# Shaping a minibinder for a DUF2849 protein

The starting design is a 70-residue minibinder that rests two helices and a loop against its target, a DUF2849 domain-containing protein from a Caulobacteraceae bacterium.

Target: MISKNLQDKAWYDVSIIGLRVVEWGQNATKALEVAVRFADNSQGSVTLYLSPKAKANTRKRLEALGCTSADLTGGDWLRRLNARLADTEAAAVAEATEKYGVRLSGVFPRGGGGAREVEAGPSPFADMDGEDIPF

Starting design: GPEFFGGLSEDKGNFLMTAPRLLQRYSRRLARKGVSSPAFLRKATELYDKYGTAKAATAALRRFIAEVLQ

A model of the two together, with the target as the first chain:
């Protein structure tokens, strides 16, 4: 069996299949797993963590892909996020890791994303206190 | 600061968000000079590893663009 051979520092055209919330390990670390499809129809994923320390960065990435704050703050946020991002063209980048080989480490817009309306500034992620308490 | 979760540090992720934007703006001209879109994006990633910060890598990437397009 031949899996996709990711090369460190390489970028790949992908389309987003969907997003799901997962928990990993004994610490139950929450993450958003972004499933992507490569041009050859093989699949991969990018993990965006939802810990207090990572949450602001993850929000920035989702907004860059085209999400609005309204998509992220409601009670049905995951469904709305999937509706917004499924089948979206994106670019994924691979990075060598110390422990897990070469993995997709990020997903970014390819450009041409069009205008995005910005509403009045509600708080993102509803419960975010900014950056003053780590973990 | 240290990267703990998500695979990319915030600083590196901030830089890597700019590379596709610059590609969108310059891709045709870069292609005419022999720099394909995959090569440009790989170069961007290599520049971050070389310079270590988003600020320095962005400056280096803009210099690369200017050199190619001269």
């Amino acid at each position: 069996m031949i899996s996709k051979n990711l090369q460190d520092k390489a970028w790949y055209d992908v389309s987003i299949i969907g997003l799901r919330v997962v928990e990993w390990g004994q610490n139950a670390t929450k993450a958003l797993e972004v499933a992507v499809r490569f041009a050859d129809n093989s699949q991969g994923s990018v993990t965006l963590y939802l810990s207090p320390k990572a949450k602001a960065n993850t929000r920035k990435r989702l907004e860059a892909l085209g999400c609005t704050s309204a998509d992220l703050t409601g009670g049905d946020w995951l469904r709305r996020l999937n509706a917004r991002l499924a089948d979206t063209e994106a670019a994924a980048v691979a990075e060598a890791t110390e422990k897990y080989g070469v993995r997709l480490s990020g997903v970014f817009p390819r450009g041409g994303g069009g205008a995005r309306e910005v509403e009045a500034g509600p708080s993102p992620f509803a419960d975010m206190d900014g950056e003053d308490i780590p973990f | 600061g240290p990267e703990f979760f998500g695979g990319l540090s915030e600083d590196k992720g901030n830089f890597l968000m700019t590379a596709p934007r610059l590609l969108q703006r310059y891709s045709r001209r870069l292609a005419r000079k022999g720099v394909s879109s995959p090569a440009f994006l790989r170069k961007a990633t290599e520049l971050y590893d070389k310079y270590g910060t988003a600020k320095a890598a962005t400056a280096a990437l803009r210099r690369f663009i200017a050199e190619v397009l001269q």

The binder's first helix lies against target Trp11 and Phe108, and its second against target Lys9 and Trp11. All structures and binding effects here are computed predictions, not experimental findings. Each variant modifies the current lead, the best design so far.

## Methionine in place of Gly6, valine in place of Leu16

Binder Gly6 grazes target Tyr49, and Leu16 rests against target Trp11 and Phe108. How do these replacements alter recognition?

Prediction: Recognition worsens, and no reliable pose emerges. Shortening the leucine or losing glycine's flexibility could be responsible.

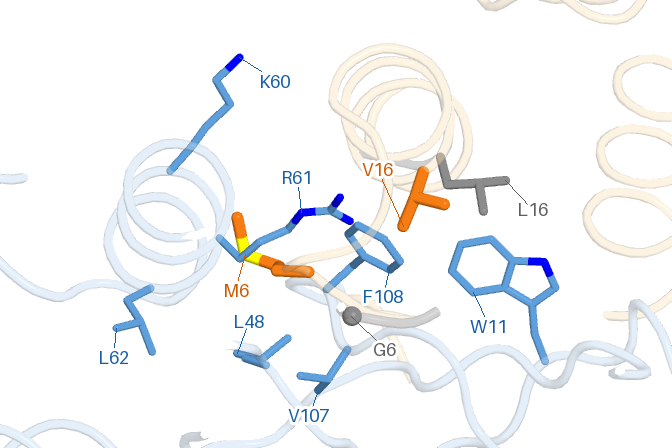
Valine in place of Leu16 and methionine in place of Gly6, overlaid on the earlier pose near target Trp11 and Phe108 (old side chains gray, new orange, target blue). In every panel, a dashed line is a polar contact in that particular model; the text goes by what most predictions agree on, which may be fewer bonds.

## Tyrosine in place of Phe5

Binder Phe5, in the loop, lies against target Thr29 and Tyr49. Can I order this variant without worrying about losing binding?

Prediction: Yes, binding should hold steady. Tyrosine only brushes target Tyr49, Ser51 and Ala54, suggesting that close packing here matters little. The lead stays.

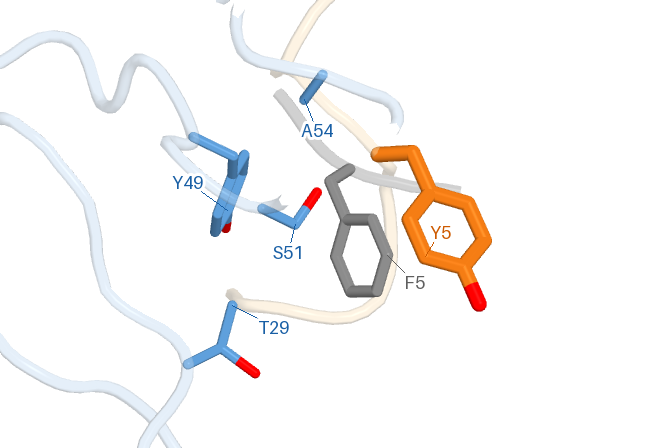
Tyrosine in place of Phe5, with target Thr29, Tyr49, Ser51 and Ala54.

## Glutamate in place of Phe5, glutamine in place of Arg42

Binder Phe5 contacts target Thr29 and Tyr49, while Arg42 hydrogen-bonds to target Asp8's backbone. Does this variant bind better?

Prediction: No, about the same. Glutamate finds no lasting contact, and glutamine leans on target Lys9. The loop's aromatic ring again seems dispensable.

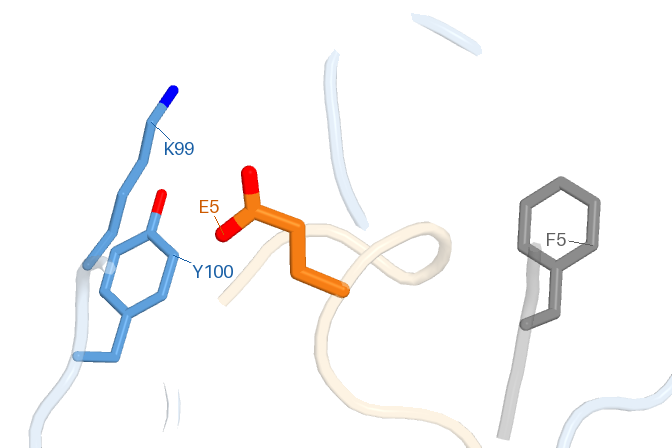
Glutamate in place of Phe5, with target Lys99 and Tyr100, the old binder overlaid on the new pose.

## Valine in place of Gly6, isoleucine in place of Leu41

Binder Gly6 skims target Tyr49. Leu41, in the second helix, holds target Trp11 through packing and a backbone hydrogen bond. Is this variant a gain, a loss or neutral?

Prediction: A loss, with no dependable pose. Both new side chains branch near the backbone, which may strain the loop or helix.

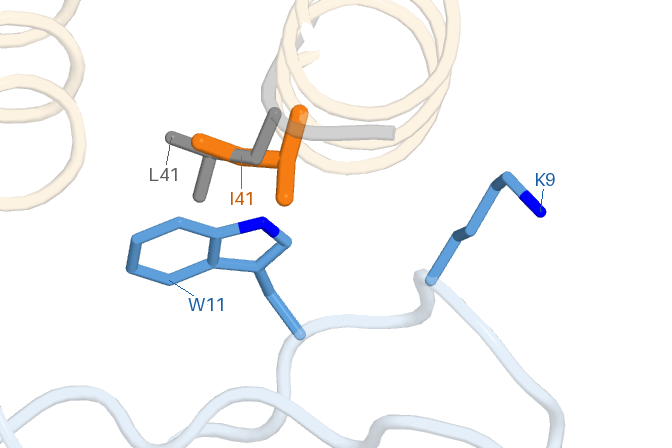
Isoleucine in place of Leu41, overlaid on the earlier pose near target Lys9 and Trp11.

## Histidine in place of Phe5, leucine in place of Asp49

Binder Phe5 meets target Thr29 and Tyr49, and Asp49 forms a salt bridge with target Lys9. Should we consider this variant a downgrade?

Prediction: Yes, a downgrade, and its placement is uncertain. Since position 5 tolerates other replacements, losing aspartate's charge is the likelier cause.

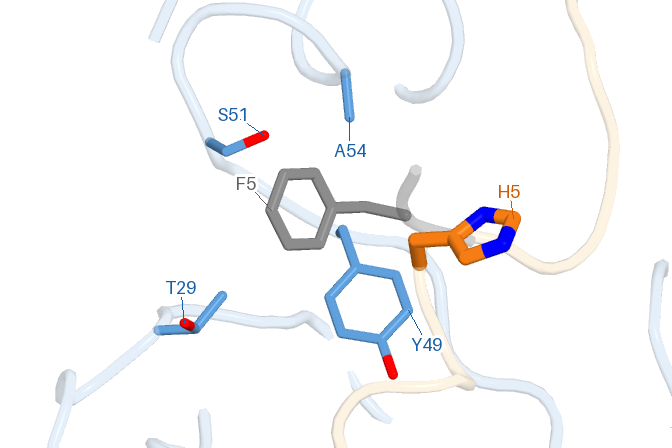
Histidine in place of Phe5, overlaid on the earlier pose near target Thr29 and Tyr49.

## Asparagine in place of Gln24, arginine in place of Ser37

Binder Gln24 hydrogen-bonds to target Gly112's backbone, while Ser37, in the second helix, has no stable partner. What happens to recognition?

Prediction: Recognition improves, and this becomes the current lead. The shorter asparagine hydrogen-bonds to the backbone of target Arg110 and Gly111. Arginine forms a salt bridge with target Asp13, despite nearby target Arg110. Together these may outweigh binder Glu10's lost bridge to target Lys60.

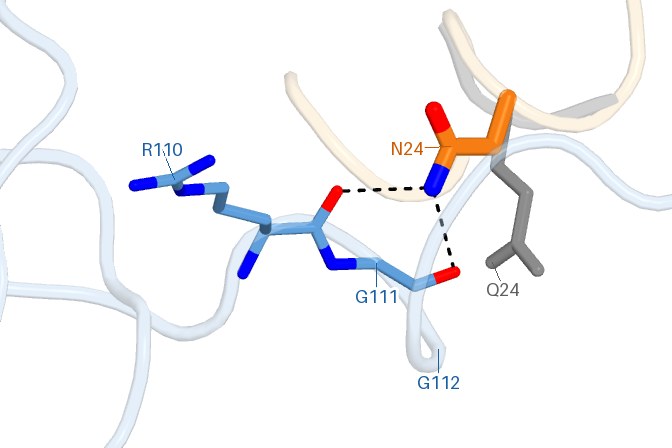
Asparagine in place of Gln24, with target Arg110, Gly111 and Gly112, the old binder overlaid on the new pose.

## Phenylalanine in place of Gly13, leucine in place of Pro38

Binder Gly13, in the first helix, scarcely reaches target Arg61 and Phe108. Pro38, in the second, makes no lasting contact. Can I order this pair without risking binding?

Prediction: Yes, binding should improve, and both join the lead. The pose shifts, with phenylalanine against target Lys60, Arg61 and Phe108, and leucine against target Trp11. Burying more nonpolar surface probably helps.

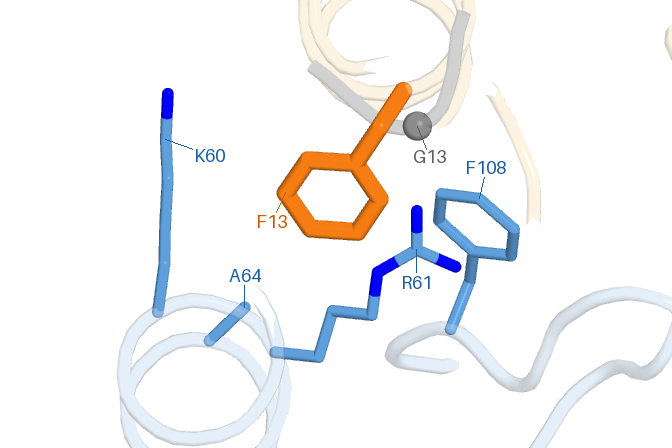
Phenylalanine in place of Gly13, with target Lys60, Arg61 and Phe108.

## Glutamine in place of Ser9, histidine in place of Met17

Binder Ser9 grazes target Arg61, and Met17 covers target Ala64, Phe108 and Pro109. Does this variant bind better?

Prediction: No, about the same, so neither is kept. Both retain their partners, which may explain the tie, although the pose shifts and binder Leu8 loses contacts.

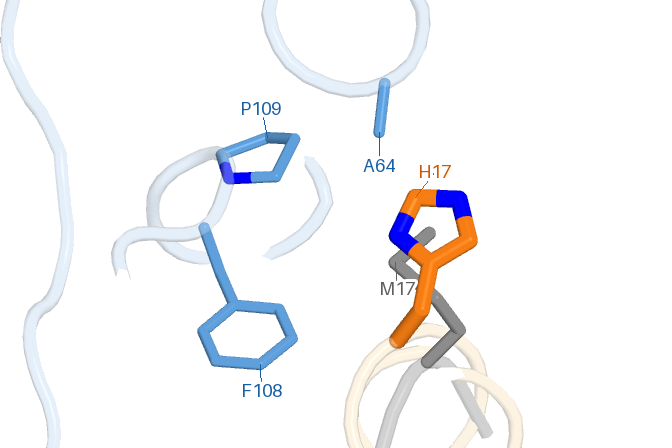
Histidine in place of Met17, with target Ala64, Phe108 and Pro109, the old binder overlaid on the new pose.

## Glutamine in place of Gly7, valine in place of Leu41

Binder Gly7 brushes target Ser105, and Leu41 presses against target Trp11. Gain, loss or neutral?

Prediction: A large loss, without a trustworthy pose. Valine may fit the tryptophan poorly, though replacing the loop glycine could also hurt.

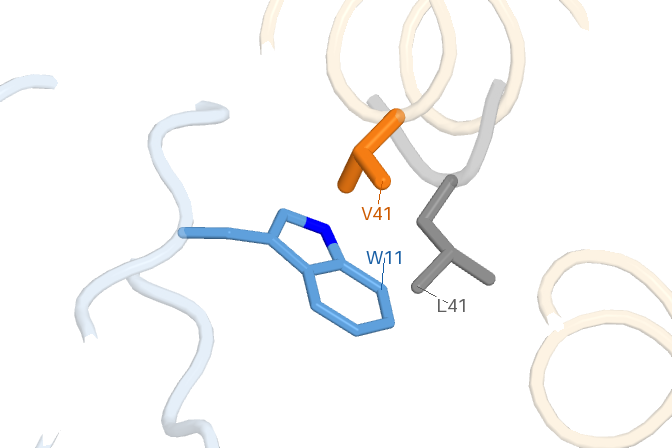
Valine in place of Leu41, with target Trp11.

## Tyrosine in place of Phe5, revisited

In the current lead, binder Phe5 only skims target Tyr49. Would tyrosine now count as a downgrade?

Prediction: No, essentially a lateral move, and it is not kept. It hydrogen-bonds with target Lys53 and Arg61 and rests on target Ala54 and Asn57, apparently without net benefit.

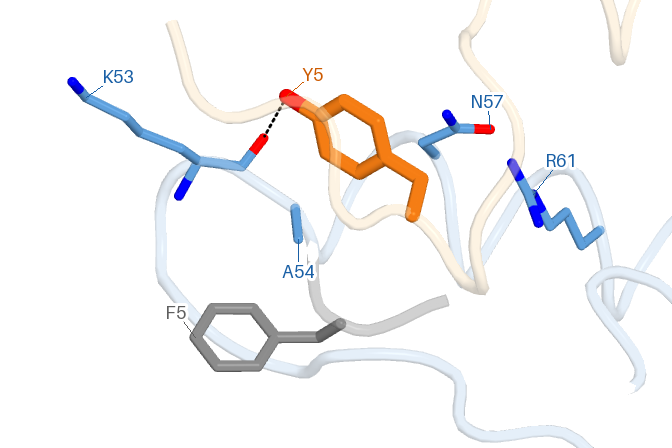
Tyrosine in place of Phe5, with target Lys53, Ala54, Asn57 and Arg61, the old binder overlaid on the new pose.

## Tyrosine in place of Leu23, alanine in place of Leu41

Binder Leu23 sits against target Gly111, and Leu41 against target Trp11. How does recognition respond?

Prediction: Recognition worsens sharply, leaving the pose unresolved. Alanine probably leaves the tryptophan poorly covered, but the bulky tyrosine may contribute.

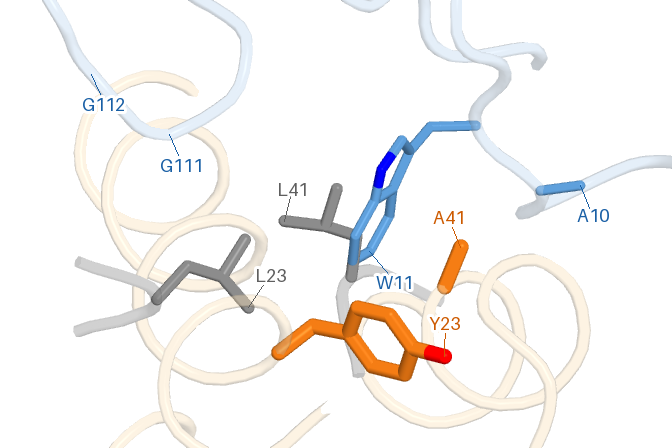
Alanine in place of Leu41 and tyrosine in place of Leu23, with target Trp11 and Gly111.

## Arginine in place of Thr18

Binder Thr18, in the first helix, has no consistent target contact. Can I order this replacement without sacrificing binding?

Prediction: Yes, binding should improve, and arginine joins the lead. It finds no steady partner either, and binder Lys12 loses its salt bridge to target Glu95. The contacts do not explain the gain.

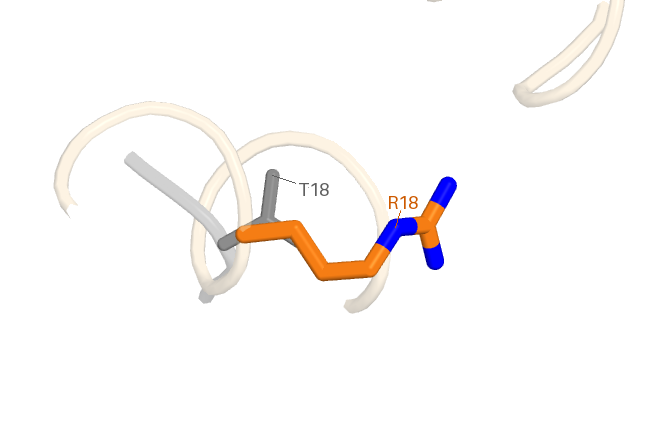
Arginine in place of Thr18, with no target residue near enough to draw.

## Tyrosine in place of Lys12, asparagine in place of Arg42

Binder Lys12 now just grazes target Glu95. Arg42 hydrogen-bonds to target Asp8 and lies along target Lys9 and Ala10. Does this variant bind better?

Prediction: No, far worse. Tyrosine hydrogen-bonds to target Glu95 and asparagine to target Trp11's backbone. However, binder Thr45 loses its hydrogen bond to that tryptophan, and binder Glu10 its bridge to target Lys60, perhaps outweighing the new bonds.

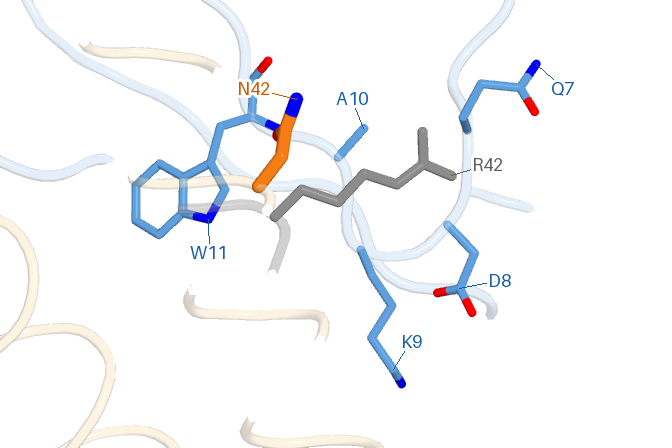
Asparagine in place of Arg42, with target Asp8, Lys9, Ala10 and Trp11.

## Tyrosine in place of Glu3, aspartate in place of Glu46

Binder Glu3, in the loop, lacks a regular partner, while Glu46 rests on target Lys9. Is the variant a gain, a loss or neutral?

Prediction: A large loss. Tyrosine brushes target Tyr49, aspartate forms a salt bridge with target Lys9, and binder Arg42 leaves target Ala10. These modest changes hardly account for the drop.

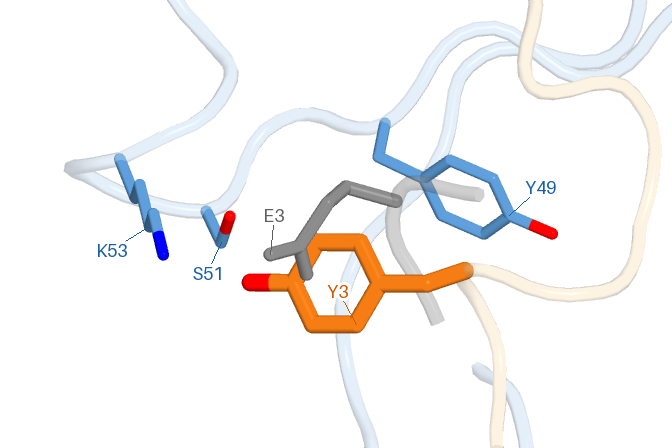
Tyrosine in place of Glu3, with target Tyr49, Ser51 and Lys53, the old binder overlaid on the new pose.

## Glutamate in place of Arg37

Binder Arg37 pairs with target Asp13 while touching the like-charged target Arg110. Should reversing its charge count as a downgrade?

Prediction: Yes, a severe one. Glutamate bridges to target Arg110 instead. Pairing with target Asp13 seems more valuable, and that aspartate may also repel glutamate.

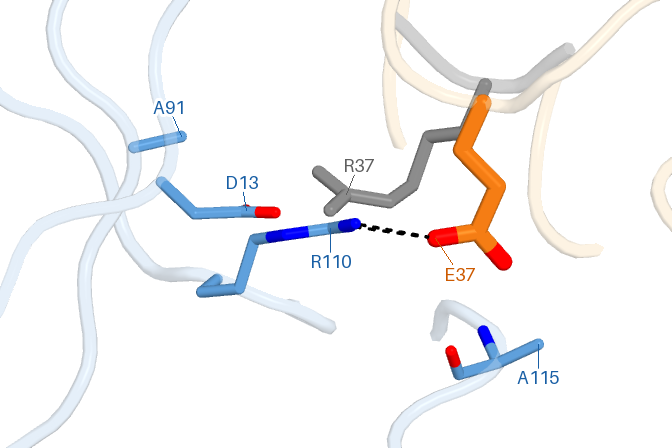
Glutamate in place of Arg37, with target Asp13 and Arg110.

## Methionine in place of Arg28, valine in place of Leu38

Binder Arg28 makes no sustained contact, while Leu38 lies against target Trp11 and Asp13. How do these replacements alter recognition?

Prediction: Recognition worsens. Methionine is likewise unengaged, and valine reaches only target Trp11. Its shorter reach is a plausible cause, though position 28 cannot be excluded.

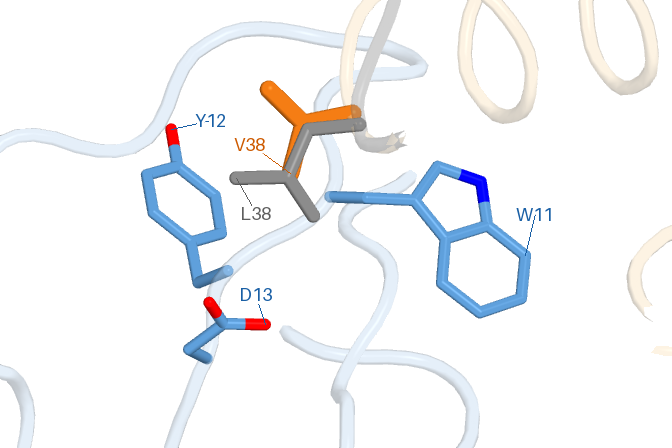
Valine in place of Leu38, with target Trp11, Tyr12 and Asp13.

## What this target wants

The best design, predicted to bind far better than the start, carries Phe13, Arg18, Asn24, Arg37 and Leu38.

Final design: GPEFFGGLSEDKFNFLMRAPRLLNRYSRRLARKGVSRLAFLRKATELYDKYGTAKAATAALRRFIAEVLQ

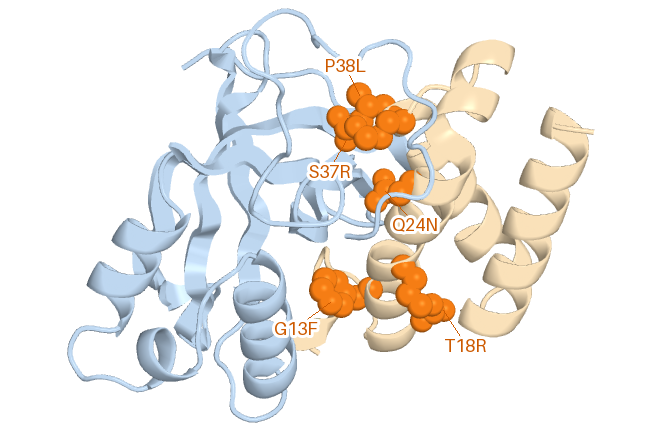
The final complex, target pale blue and binder pale orange, with changed side chains as orange spheres.

The predictions favor substantial nonpolar side chains around two aromatic residues: binder Leu16, Leu38 and Leu41 on target Trp11, and binder Leu8, Phe13, Leu16 and Met17 on target Phe108. They also favor complementary charges, with binder Arg37 facing target Asp13, binder Asp49 facing target Lys9, and binder Glu10 facing target Lys60. Binder Arg42 and Thr45 add hydrogen bonds, Arg18 helps for unclear reasons, and position 5 is tolerant.

The clearest thing to avoid is glutamate at binder position 37. Paired replacements also caution against changing Leu41 or Asp49, replacing Gly6 or Gly7, or shortening residues 16, 38 and 46, though none of those effects is isolated.